A binder at this site has to cover aromatic and sulfur-containing side chains on a set of loops while accommodating the backbone polar groups and carboxylates around them. The target is an SMI1/KNR4 family protein from Hymenobacter, and the binder is a helical miniprotein of 92 residues. All structures and binding effects here are computed, not measured.

Target: MAIPPEVAVFIERGIEVGKMCLPDHYPTPDNFAEFQAGYRYNAVTGEVLIGEQAGDFQPSWYVVAANYFDDPFYVDFLEQEAGFPVYFSFHGAGTWTPLRVAATLLDFTILLTALAETADDAAASVRLLRSIPDVENEFWQEVIEEYETSEPE

Starting binder: RYKEFEAALKEAIAQVKASDDKKEILELAKDFIRELQEEGFFDDDDDFDLDEILDFLDYMEENEIESIDFDELYRFILYLLGMIYRQFLKRR

The predicted pose of the binder on its target:
């Protein structure tokens, strides 16, 4: 399948910060379709899992990264002109609720790069996170909790 | 305590991801939960009961493992591990 250039750049960068809630693994261009297993289709039965109802993984959504728990970071392929806003969903029982985590893939790349540079400094990472537009959503609040819990006493 | 929890959880996830066997990933999840009990994690959490999770996993192994495909079970196991991690973070 054709992969938008912005997505290809993002997955080639493959930034890993080292926090369990943040992106841990990425597709490659060669395995991009296989990476969608469990989100868009069942790898064992071949069952199509996407749908157009609220709570379904939508037909234009594609996963571009996952955290340690395979919670997906995904984009809507129809939103290329917007720079591909980045969404996240907790791996839940039967529904996918999108939480916007970055305004664009480029913004997400910049943020993950900065967090990788502050990986050993939770206070600096939390200060950085508190400056982003989407900081109030449940995903980023959990990431902040992760940084704060991981500090030595 | 965070480093101990994180290390055990990462190891459990790595073992689950390296397996292609339904009974094995169920047992790996149960082993992780038993390790948490042995180390005293969540002992002071009245609202979170590791024994109930173990009982449910036993139920699944005895009653549902034949009908659930590996992809569905794998996703459930990771969901479960993620839920346990989020519960741990809430108690910081």

The binder docks mainly through helices 1 and 4. Its L9, I13, L78, L81 and Y85 gather around target F69, while its K17 and Y74 make polar contacts with target D70. Each mutant is made from, and compared with, the best design so far, which I call the template.

The binder with D69E, F70I, L78F and F88Y is expected to bind less avidly than the starting template. In helix 4, F78 keeps target F69 but loses D70, as does binder Y74, perhaps displaced by the larger ring. The loop residue E69 still hydrogen-bonds to target N42 but leaves V44. Binder I70 stays marginal, and Y88 gains contact with target T149.

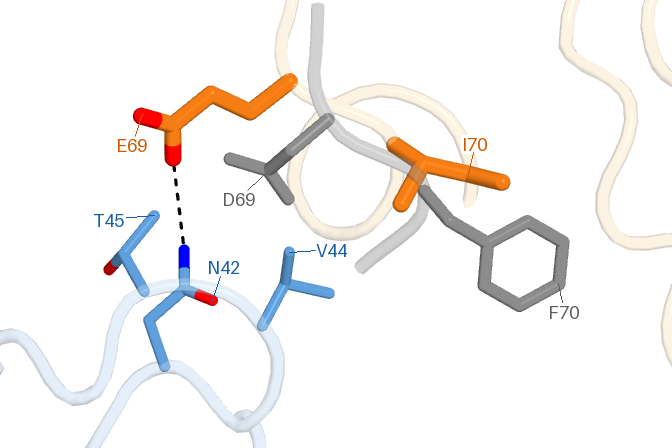
Binder D69E and F70I near target N42, V44 and T45, with old side chains gray, new ones orange and target residues blue. Each close-up shows one of several predicted models, with close polar atoms joined by dashes; the text follows the consensus of the predictions, so the two can differ.

With Y2R, L9I, D69F and L81F, predicted affinity falls sharply. In helix 1, R2 loses target S150 and I9 loses target F69. At binder position 69, phenylalanine lies against target V44 and T45 but cannot make the aspartate's hydrogen bond to N42. Binder F81 still reaches target F69. Any of these mutations could contribute to the drop.

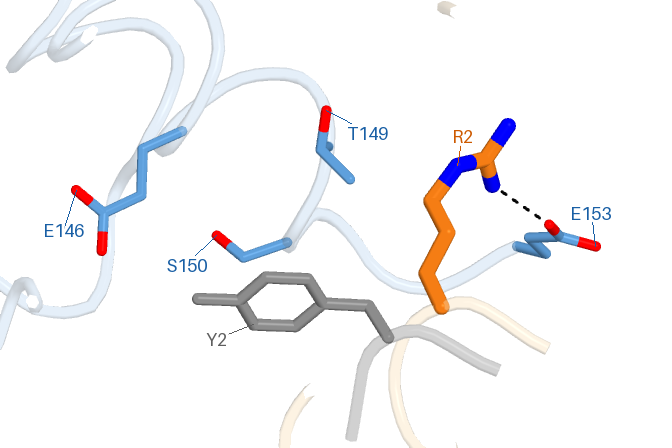
Binder Y2R beside target E146, T149 and S150.

For the mutant with I13F, D69N, F70T and Y74L, modelled binding deteriorates. Target D70 loses both its hydrogen bond from binder Y74 and its salt bridge with binder K17, plausibly leaving the carboxylate short of partners. Binder F13 also loses target F69, and binder N69 no longer hydrogen-bonds to target N42, so the cause may be shared.

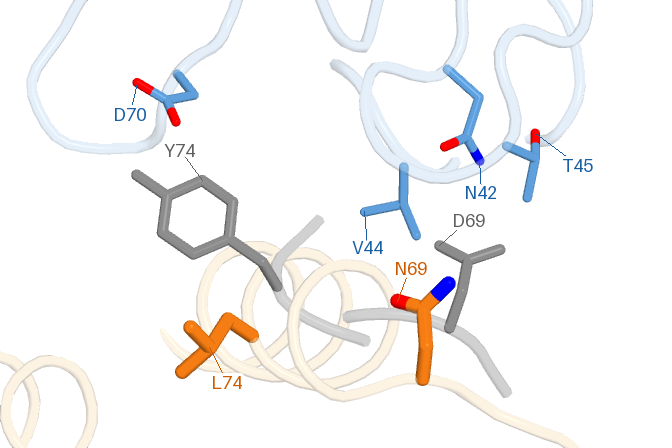
Binder D69N and Y74L with target N42, V44, T45 and D70.

R75F makes predicted binding stronger, and this mutant becomes the template. The arginine in helix 4 rests on target G38 and H91 without forming a salt bridge. Phenylalanine keeps both neighbours and adds target Y39, while binder Y74 now packs against target D70. A flat, neutral ring seems to suit this glycine and its aromatic surroundings better than a flexible cation.

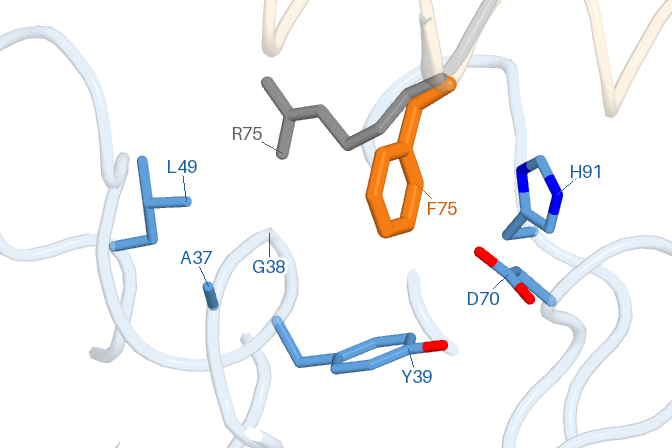
Binder R75F among target G38, Y39, D70 and H91.

For L9Y, the computation gives much weaker binding. The helix 1 tyrosine touches target M20 and F69 just as leucine does, but binder L81 loses target F69 and binder Y74 loses its packing on target D70. I suspect the bulkier side chain disturbs the fit of helix 4. A new salt bridge from binder R86 to target D71 does not make up for it.

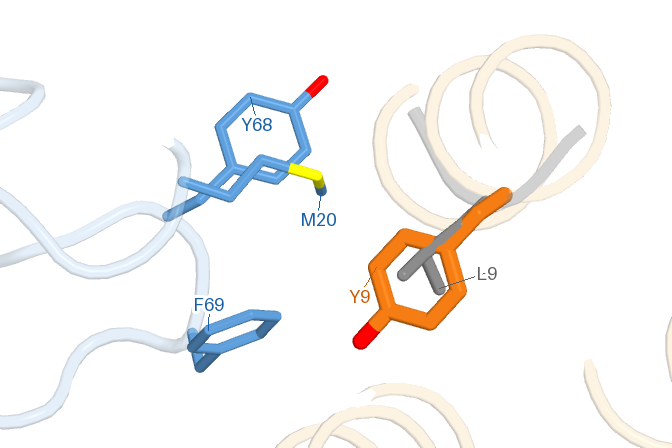
Binder L9Y next to target M20, Y68 and F69.

L9V, at the same position, is predicted to be a roughly neutral change, so the template keeps leucine. Valine still reaches target M20 and F69, and binder R86 again pairs with target D71, this time with nothing lost elsewhere. The position apparently accepts a smaller aliphatic group more readily than a large phenol.

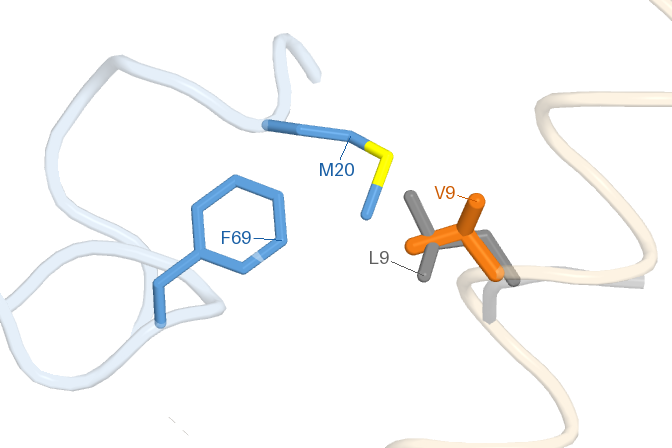
Binder L9V next to target M20 and F69.

The binder with E6S, L9N, G82A and R86P is expected to bind far less avidly than the template. It cannot be placed reliably on the target, so there are no new contacts to interpret. On chemical grounds, asparagine puts a polar amide where leucine meets target M20 and F69. Proline probably distorts helix 4, besides removing an arginine that lies against target F90 and E142.

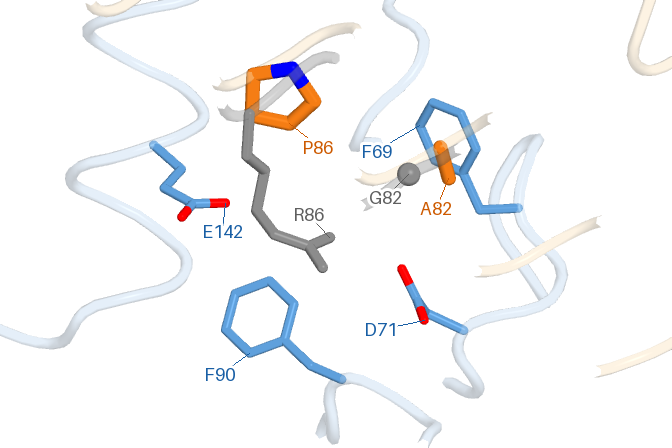
Binder R86P and G82A, laid onto the template's pose, near target F69, D71, F90 and E142.

With Y2L, F70M, F75M and L81I, computed affinity drops steeply. Binder M75 retains only target H91, giving up the ring's contacts with G38 and Y39. The other mutated residues keep their partners, but binder L9 loses target F69, binder L89 loses target T149, and binder K17 releases the backbone of target Y68. The disturbance is too widespread to assign to one mutation.

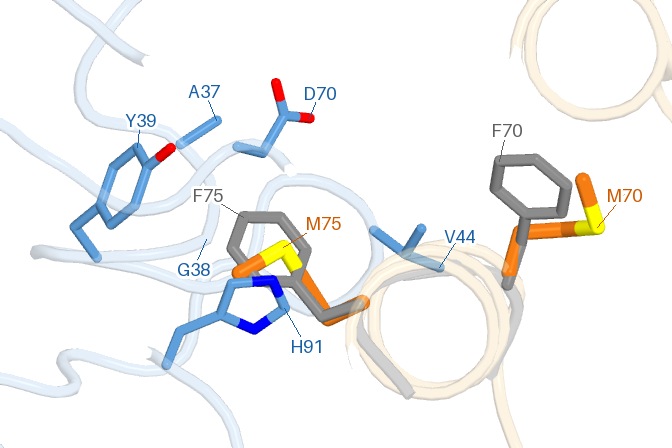
Binder F75M and F70M with target G38, Y39, V44 and H91.

For the R92Q mutant, predicted binding is essentially unchanged, and the template stands. The binder's last residue gives up a salt bridge to target E148 but stays against T149. An ion pair at a chain end, presumably mobile and well solvated, may be worth little.

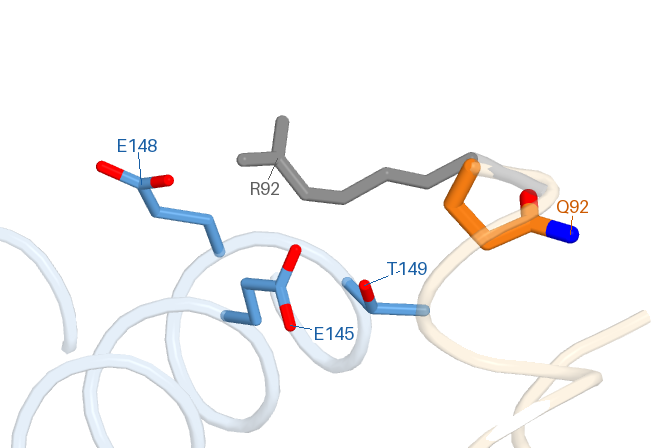
Binder R92Q near target E145, E148 and T149.

L81P makes modelled binding much weaker. Proline still touches target F69, and the only loss is the packing of binder Y74 on target D70, so contacts hardly explain the size of the effect. The likelier cause is the backbone: proline lacks the amide hydrogen needed in the middle of helix 4.

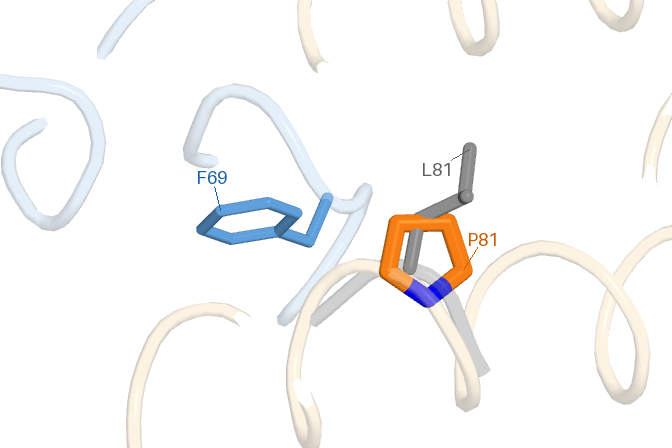
Binder L81P beside target F69.

For Y85F, computed binding comes out about the same, and tyrosine stays in the template. Without its hydroxyl, this helix 4 residue loses a hydrogen bond to target E146 and contact with C21, but still covers target M20, F69 and E146. The ring may do most of the work, although a new hydrogen bond from binder Y2 to target E146 could be compensating.

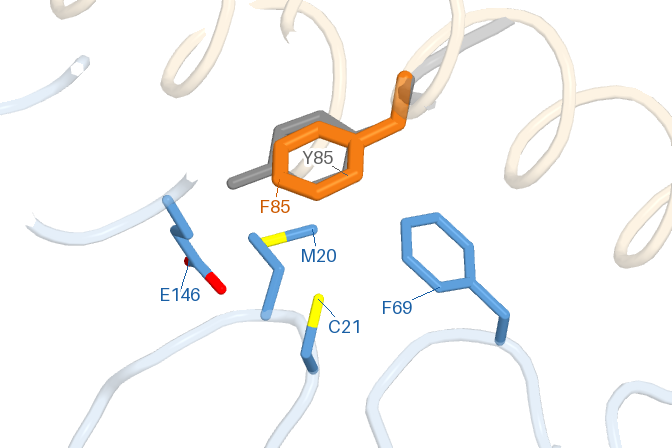
Binder Y85F among target M20, C21, F69 and E146.

Binder D71N is predicted to be a neutral change and is not kept. Near the start of helix 4, aspartate and asparagine both rest on target N42. They are nearly the same shape, which suggests that the charge itself matters little here.

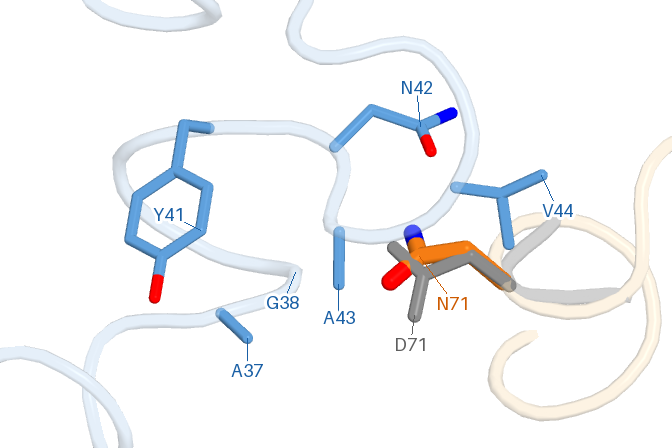
Binder D71N facing target A37, G38, N42 and A43.

The binder with Y2F, K10Q, F75L and Y79S is expected to bind less avidly than the template. Both helix 1 positions keep their partners. In helix 4, L75 loses target Y39 and S79 loses target G92, while binder D71 shifts from target N42 to A43 and V44. This fits a preference for a ring at binder position 75 without isolating it.

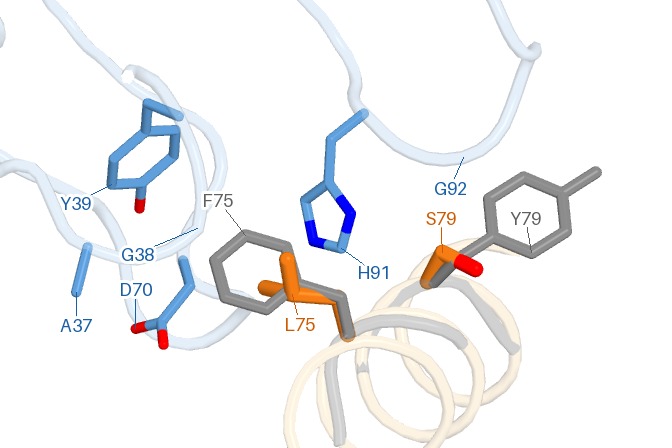
Binder F75L and Y79S with target G38, Y39, H91 and G92.

With R1G, D71Q, Y79D and R92Q, predicted affinity rises, and all four pass into the template. Binder Q71 keeps target N42, adds A37 and G38, and hydrogen-bonds to the backbone of A43. Binder D79 keeps target H91 but loses G92, binder Q92 forgoes the salt bridge, and position 1 makes no lasting contact either way. Glutamine's extra reach at 71 is a tempting explanation, since the shorter asparagine gains nothing, but D71Q is not tested alone.

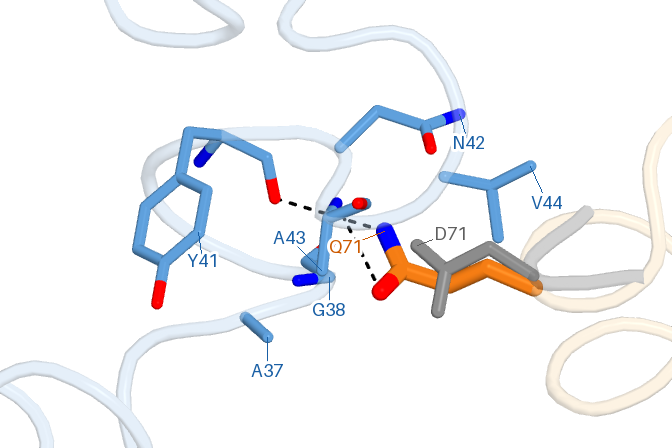
Binder D71Q facing target A37, G38, N42 and A43.

For the mutant with K10F, Q71M, F75K and L78I, modelled binding deteriorates. Binder M71 lies broadly against the loop but cannot replace glutamine's hydrogen bond to target A43. Binder K75 hydrogen-bonds to the backbone of target G38 while losing Y39 and H91. Binder F10 and I78 keep their partners, and F10 adds a backbone hydrogen bond to target Y68, but binder L81 loses target F69. The new hydrogen bonds apparently fail to offset the losses.

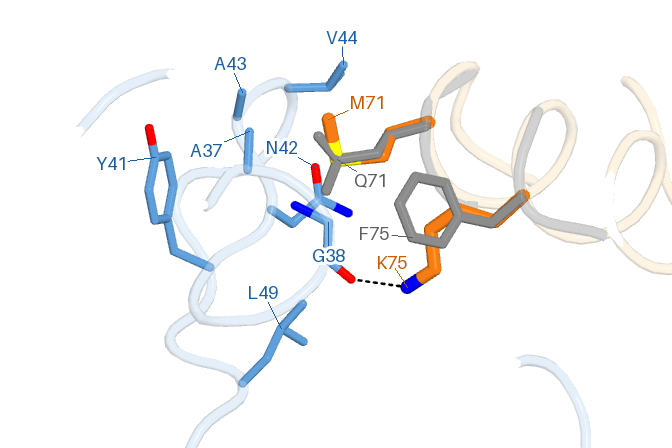
Binder Q71M and F75K near target A37, G38, N42, A43 and V44.

The best design overall carries R1G, D71Q, R75F, Y79D and R92Q. It is predicted to bind better than the starting binder, with a confidently modelled interface.

Final binder: GYKEFEAALKEAIAQVKASDDKKEILELAKDFIRELQEEGFFDDDDDFDLDEILDFLDYMEENEIESIDFQELYFFILDLLGMIYRQFLKRQ

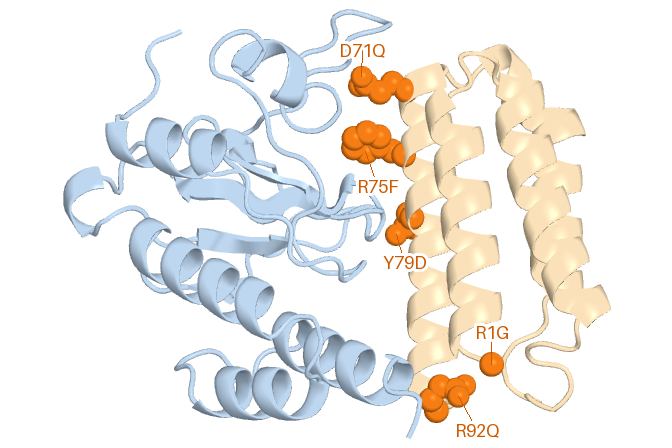
The final complex, with the target pale blue, the binder pale orange and side chains that differ from the start as orange spheres.

The predictions favor a closely fitted hydrophobic cluster around target F69 and M20, supplied by binder L9, I13, L78, L81 and Y85. Leucine or valine serves at position 9, and tyrosine or phenylalanine at 85. Beside this cluster, they appear to favor keeping binder K17 and Y74 as polar partners for target D70, and binder D69 for target N42, though that evidence comes from combined mutations.

The clearest predicted gain is phenylalanine at binder position 75, spanning target G38, Y39 and H91. Glutamine at 71, long enough to reach the backbone of target A43, is a plausible second, while the salt bridge from binder position 92 looks dispensable. The predictions disfavor tyrosine at 9, proline within helix 4 and, less directly, giving up the ring at 75 for methionine, leucine or lysine.